# Shaping a helical minibinder against a DUF3303 protein

The target was a bacterial protein containing a DUF3303 domain.

Target sequence: MASYLMIWDINDAFVPVDPKERGEAYNMLLAMVKNDMEKGLTRAWGTFIGERTGYCLVEGTELEIMNLVQQYTPYVNFETHACASVEQAQEMVNALIGS

Its site was mostly helical, combining a nonpolar patch (Ala25, Met28, Ala31, Met32) with polar residues such as Glu21, Glu24, Asn35 and Gln71, and a loop bearing Tyr75. A 94-residue minibinder faced it with helices 1 and 4.

Starting binder: MLTELEVEFAQFLRRILDRIEEVGDDEAAAAVEEIRDYLERFVETGDDDYLEEVRRMAREVAEDNPDNEEVRERARALVHFVDVMLNNRREREQ

Modelled complex:
């Protein structure tokens, strides 16, 4: 289990032109995000103000991250970054010091 | 009794079905009416078998309308969101 910083963006090809239809689609996507947060998979989520881009912090297995991405595909694109903790970074630093 | 997510899900699927009916031909509209019936049976009973039938019929609508992008892509959205909901419901039962 690891932490992933994910940068998401709305895939313009699948954005409805009609504002009401678009709002309904966004509402369903937000309901899915809230569900992911409720079950503990998504630890933080936000949108960048004035953009159709944002972030989320997800904790899970590689398969759980892959499955999450597929649940939003093709409506949302993701750029995924596996993250190390400060403790893991300290371990790497300690090995350097002791080398 | 449906969760909040399942209520939002059912409302969203109804809206997609309405749009398919608007942009499709008479055969697509007839398929939409049948799909609505199964969706409402799912809403009333909570029986996943009805959702599985919704998914099967939505796949057929997509396959039957390859040249009508408006119908095809919305039918694929139905399949997708039914899959998401079925997976969510199975996870809750574990």

All structures and outcomes here were computed, and none came from measurement. Each step made two substitutions in the current lead, the best binder up to that point.

## 1. Arg74 and Val84

The first step changed arginine 74 to serine and valine 84 to asparagine. Arg74 had formed a salt bridge with target Glu21, and Val84 had packed against target Met32 and Gln71. Predicted affinity fell sharply, and no reliable complex emerged. Removing a charge pair or putting an amide against methionine could each have been responsible.

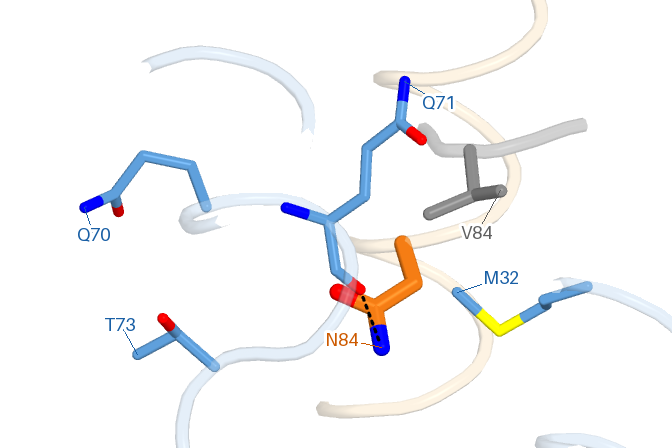
Valine 84 to asparagine near target Met32 and Gln71, with the old side chain gray, the new one orange and target residues blue. These views use one predicted model apiece and draw its polar contacts as dashes; some don't hold up in repeat predictions, and the text doesn't count them.

## 2. Leu5 and Phe81

Leucine 5, resting on target Ala31 and Asn35, went to alanine, and phenylalanine 81, against target Met28, Met32 and Tyr75, to methionine. The predicted loss was large. Alanine's short reach and the missing ring probably left the nonpolar patch poorly covered.

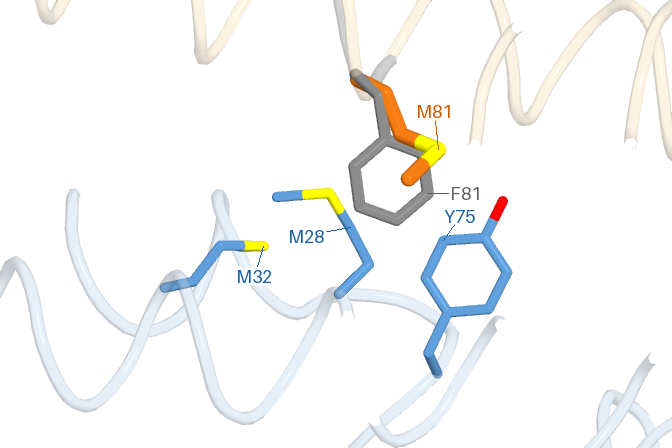
Phenylalanine 81 to methionine, overlaid on the earlier pose, with target Met28, Met32 and Tyr75.

## 3. Glu73 and His80

This step took glutamate 73 to glutamine and histidine 80 to lysine. Glu73 had grazed target Phe14, while His80 had hydrogen-bonded to the backbone of target Gln71 and packed against that residue and Tyr75. Predicted affinity dropped steeply. A flexible lysine may have been unable to combine bonding and packing as the ring had.

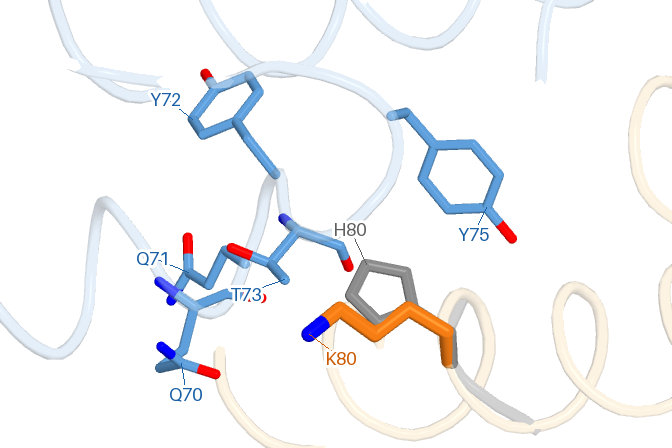
Histidine 80 to lysine, overlaid on the earlier pose, near target Gln71 and Tyr75.

## 4. Arg74 and His80

Changing arginine 74 to tryptophan and histidine 80 to asparagine addressed the partners of target Glu21 and Gln71. A large predicted loss followed. Tryptophan carries no charge, and asparagine, though able to hydrogen-bond, likely offered too little packing surface.

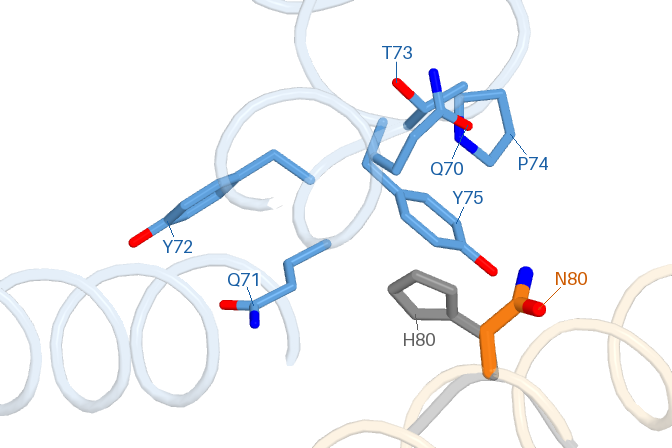
Histidine 80 to asparagine, overlaid on the earlier pose, near target Gln71 and Tyr75.

## 5. Arg74 and Ala77

Next came arginine 74 to asparagine, at the bridge to target Glu21, and alanine 77 to leucine, in light contact with target Tyr75. Predicted affinity fell far. Besides the missing charge, leucine may have crowded the target's loop.

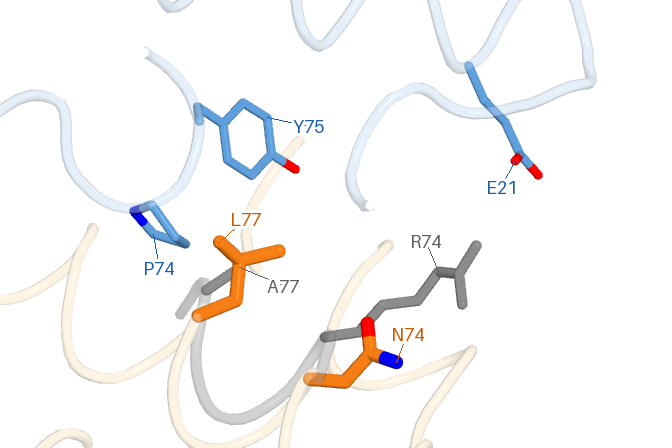
Alanine 77 to leucine and arginine 74 to asparagine, with target Glu21, Pro74 and Tyr75.

## 6. Arg19 and Arg74

Arginine 19 to alanine and arginine 74 to lysine altered two neighbors of target Glu21, the first barely reaching it and the second bridging to it. The result was a heavy predicted loss. Lysine kept the charge, so arginine's reach, or the second positive group nearby, may have mattered.

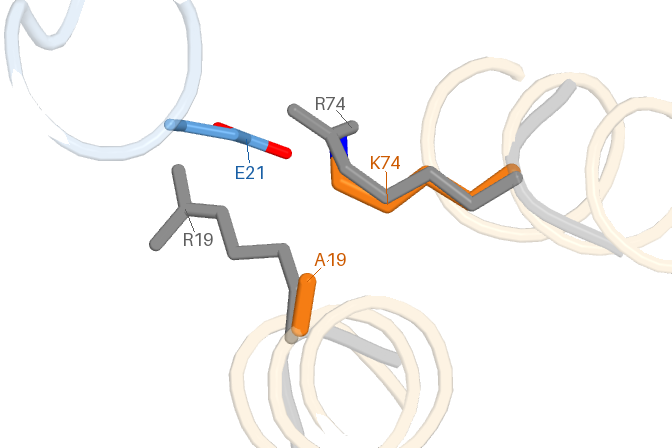
Arginine 74 to lysine and arginine 19 to alanine, overlaid on the earlier pose, with target Glu21.

## 7. Glu8 and Arg74

Glutamate 8, hydrogen-bonded to target Asn27, was changed to aspartate, and arginine 74, paired with target Glu21, to leucine. Predicted affinity declined sharply. Leucine could not form the salt bridge, and the shorter acid's role remained unresolved.

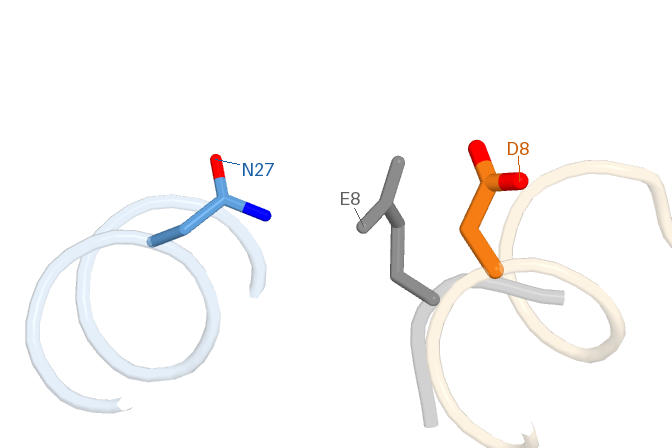
Glutamate 8 to aspartate, overlaid on the earlier pose, with target Asn27.

## 8. Phe81 and Val84

Phenylalanine 81 to valine and valine 84 to alanine shrank two residues that packed against target Met32. The predicted loss was severe, plausibly because the smaller side chains left a gap over the methionine.

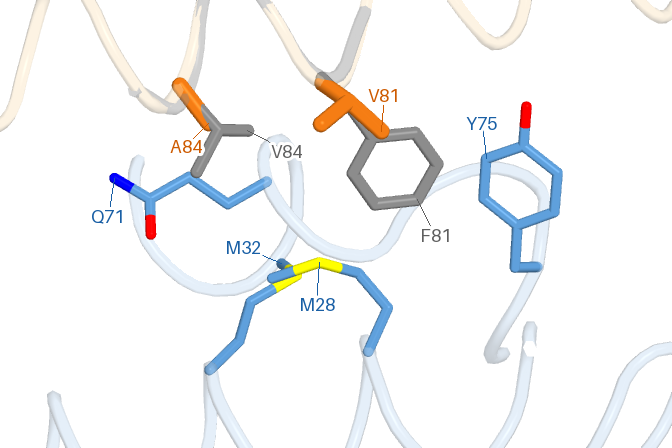
Valine 84 to alanine and phenylalanine 81 to valine, overlaid on the earlier pose, with target Met28, Met32, Gln71 and Tyr75.

## 9. Leu17 and Glu33

The substitutions were leucine 17 to alanine and, in helix 2, glutamate 33 to arginine. Neither original residue had steadily touched the target. Predicted affinity plunged. Interface contacts did not explain this, though the binder's own fold may have suffered.

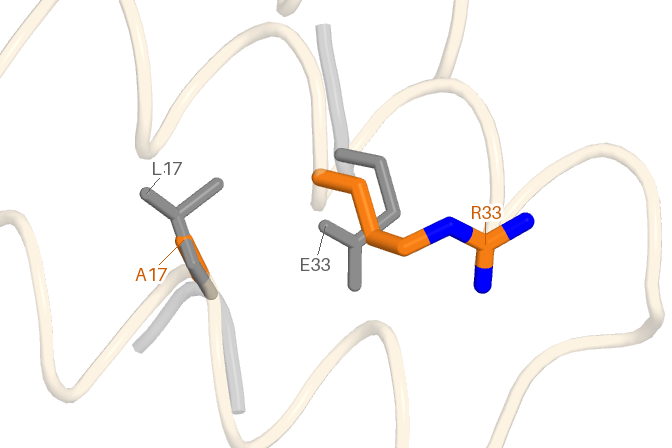
Leucine 17 to alanine and glutamate 33 to arginine, with no target residue close enough to draw.

## 10. Glu8 and Asn88

This step changed glutamate 8 to alanine and asparagine 88 to aspartate. Glu8 had hydrogen-bonded to target Asn27, and Asn88 had brushed target Asn35. Predicted affinity rose sharply, and the variant became the current lead.

Ala8 packed against target Met28, and Asp88 hydrogen-bonded to target Asn35. Elsewhere, binder Glu4 gained a salt bridge with target Lys34, and Leu5 reached target Met32. Binder Arg15 lost its bridge to target Glu24 but packed against Glu21. A small nonpolar residue may have seated helix 1 better while the carboxylate secured helix 4, but their contributions could not be separated.

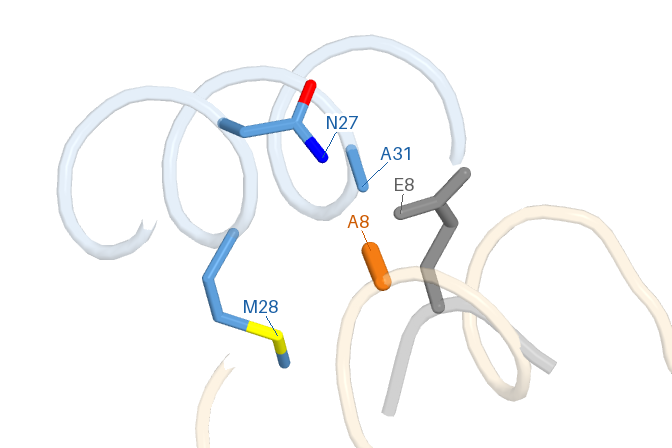
Glutamate 8 to alanine, with target Asn27, Met28 and Ala31.

## 11. Arg74 and Asp88

In the new lead, arginine 74 to tyrosine and aspartate 88 to asparagine replaced the partners of target Glu21 and Asn35. A large predicted loss left the complex poorly defined. Both substitutions removed a charge, probably weakening polar links at opposite ends of the site.

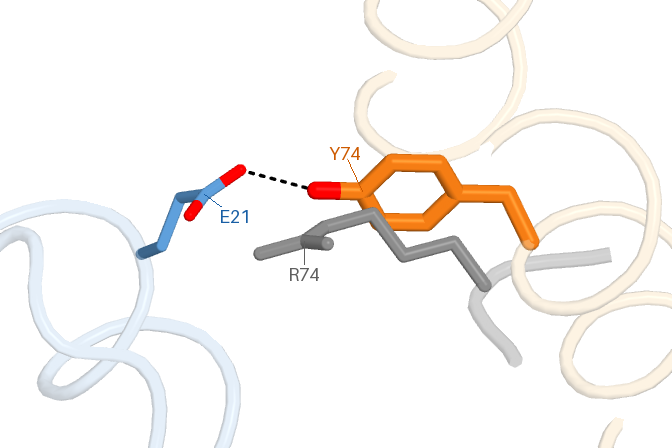
Arginine 74 to tyrosine, with target Glu21.

## 12. Leu5 and Gln11

Leucine 5, now against target Ala31 and Met32, went to asparagine, and glutamine 11, skimming target Glu24 and Asn27, to glutamate. Predicted affinity fell steeply. The amide likely suited the nonpolar patch poorly, and the acid may have repelled Glu24.

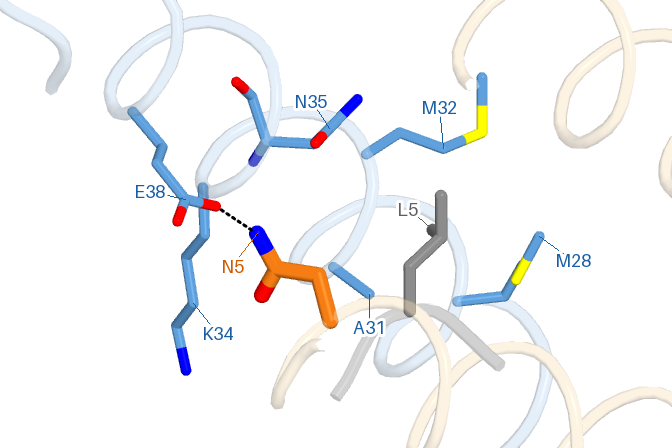
Leucine 5 to asparagine, near target Ala31, Met32 and Asn35.

## 13. Phe81 and Val84

Phenylalanine 81 to glutamine accompanied valine 84 to alanine. Both old residues had covered target Met32, with Phe81 also contacting target Met28 and Tyr75. The predicted loss was substantial, consistent with a need for nonpolar bulk here.

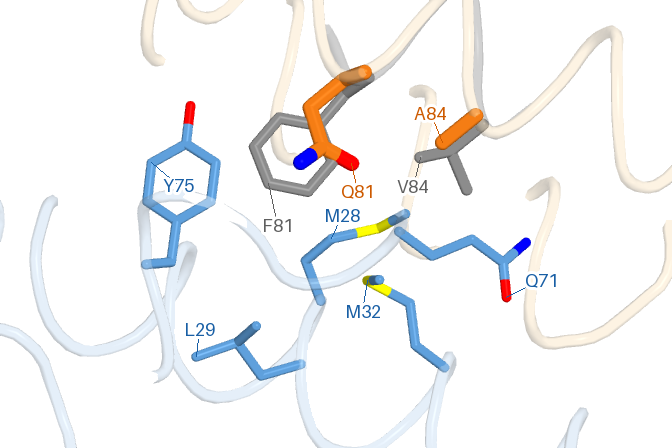
Phenylalanine 81 to glutamine and valine 84 to alanine, near target Met28, Met32 and Tyr75.

## 14. Phe9 and Gln11

The step changed phenylalanine 9 to glutamine, against target Met28, and glutamine 11 to asparagine, on the fringe of target Glu24 and Asn27. Predicted affinity dropped far below the lead's. Losing the ring may have uncovered Met28 or loosened the binder's core.

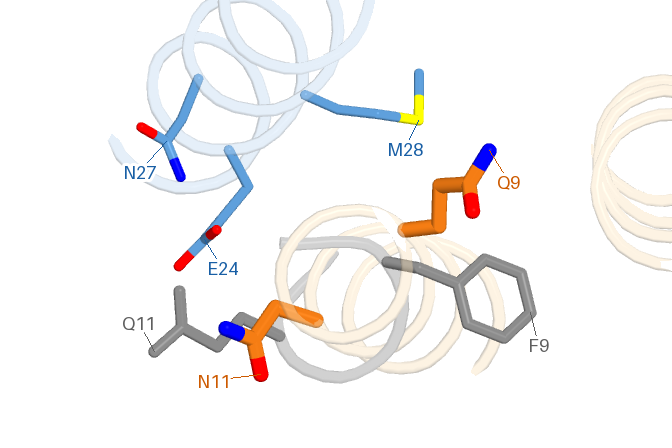
Phenylalanine 9 to glutamine and glutamine 11 to asparagine, with target Glu24, Asn27 and Met28.

## 15. Ala8 and Phe12

Alanine 8 to glutamine and phenylalanine 12 to tyrosine enlarged two residues lying against target Met28; Phe12 had also touched target Glu24 and Ala25. Predicted affinity fell, though less than in earlier losses.

Tyr12 kept the ring's contacts, but Gln8 only grazed target Asn27, Met28 and Ala31. Binder Arg15 and Arg19 formed salt bridges with target Glu24 and Glu21, respectively, while the Glu4 bridge, Leu5's contact with target Met32 and Arg15's packing on target Glu21 disappeared. This partly reversed step 10, suggesting that a long residue at position 8 shifted helix 1.

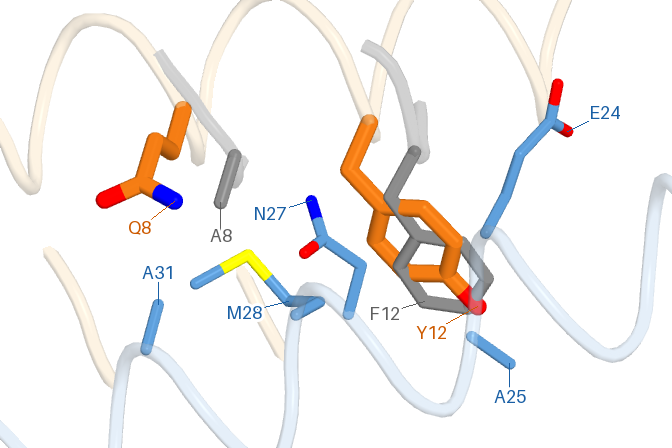
Phenylalanine 12 to tyrosine and alanine 8 to glutamine, near target Glu24, Ala25, Asn27 and Met28.

## 16. Gln11 and Ala77

Glutamine 11 to serine and alanine 77 to glutamate altered light contacts, the former with target Glu24 and Asn27, the latter with target Tyr75. There was a large predicted loss. Glutamate, like leucine earlier, may have been too bulky beside the loop.

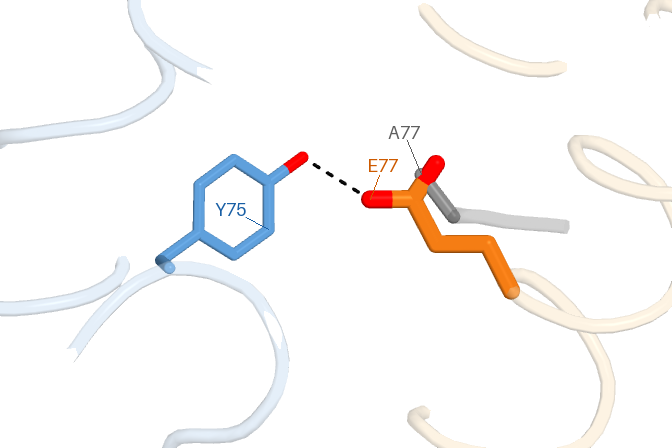
Alanine 77 to glutamate, with target Tyr75.

## 17. Leu5 and Phe81

Leucine 5 to valine and phenylalanine 81 to leucine kept both partners of target Met32 nonpolar. Predicted affinity fell sharply. Size and shape apparently mattered as well as hydrophobicity.

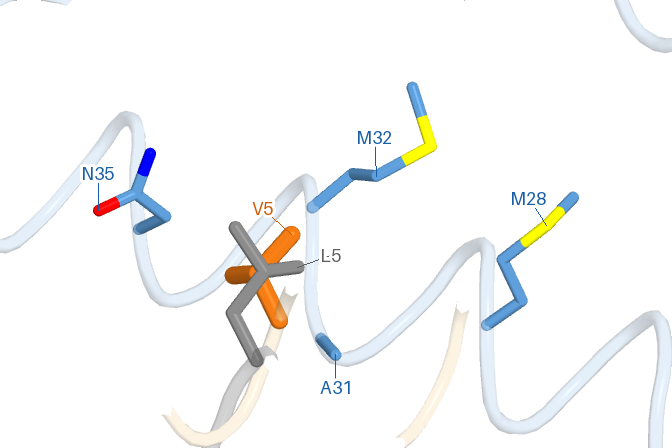
Leucine 5 to valine, with target Met28, Ala31, Met32 and Asn35.

## 18. Leu5 and Arg19

Leucine 5, on target Ala31 and Met32, was changed to arginine, and arginine 19, now packed against target Glu21, to histidine. The predicted loss was again large. The pair probably pushed a charge onto the nonpolar patch while withdrawing one from an acidic neighborhood.

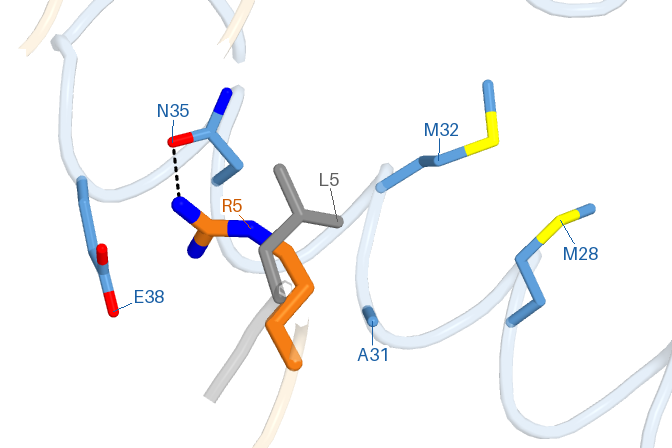
Leucine 5 to arginine, near target Ala31, Met32 and Glu38.

## 19. Gln11 and Asn87

Glutamine 11 to serine was paired with asparagine 87 to arginine. Gln11 had lightly touched target Glu24 and Asn27, and Asn87 had made no steady contact. A predicted gain made this variant the current lead.

Ser11 hydrogen-bonded to target Glu24, Arg87 packed against target Gln71, and binder Arg92 gained a salt bridge with target Glu38. The short hydroxyl and the long arginine plausibly both tightened the rim. Serine's presence here also pointed to Glu77 as the likelier cause of the loss in step 16.

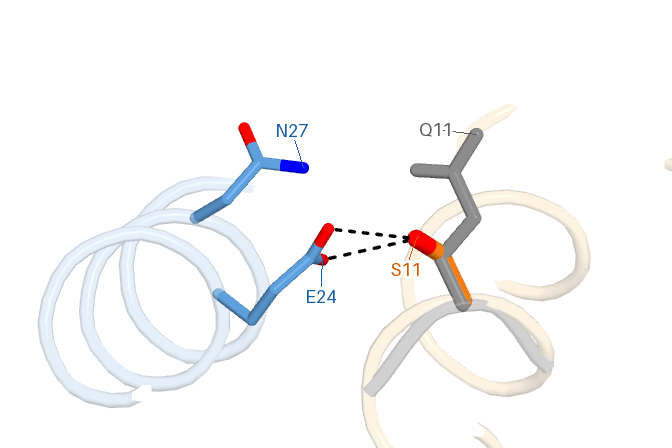
Glutamine 11 to serine, with target Glu24 and Asn27.

## What the target wanted from a binder

The best design came from step 19 and carried Ala8, Ser11, Arg87 and Asp88. Its interface was confidently modelled, with predicted affinity far above the starting binder's.

Final binder: MLTELEVAFASFLRRILDRIEEVGDDEAAAAVEEIRDYLERFVETGDDDYLEEVRRMAREVAEDNPDNEEVRERARALVHFVDVMLRDRREREQ

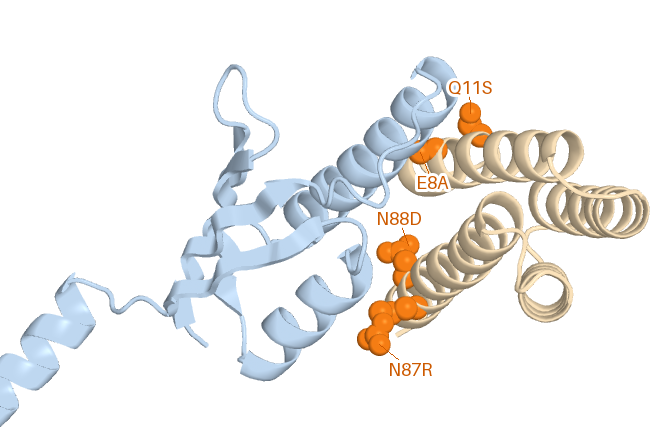
The final complex, with the target pale blue, the binder pale orange and side chains differing from the start as orange spheres.

The predictions favored a well-filled nonpolar center: binder Leu5, Phe9, Phe12, Phe81 and Val84 over target Met28 and Met32, with a small alanine at position 8. They also favored keeping binder His80 against target Gln71 and Tyr75, and a small residue at 77.

Around this center, the favored polar pairs were binder Arg74 with target Glu21, Ser11 with Glu24, Glu4 with Lys34, Asp88 with Asn35, Arg92 with Glu38 and Glu91 with Lys39, supported by binder Arg87 lying along target Gln71.

The predictions argued against smaller or polar residues in the center, bulk at 77 and replacement of Arg74, even by lysine. Because every substitution had a companion, and even a pair outside the interface brought a large predicted loss, these preferences remained inferences from combinations.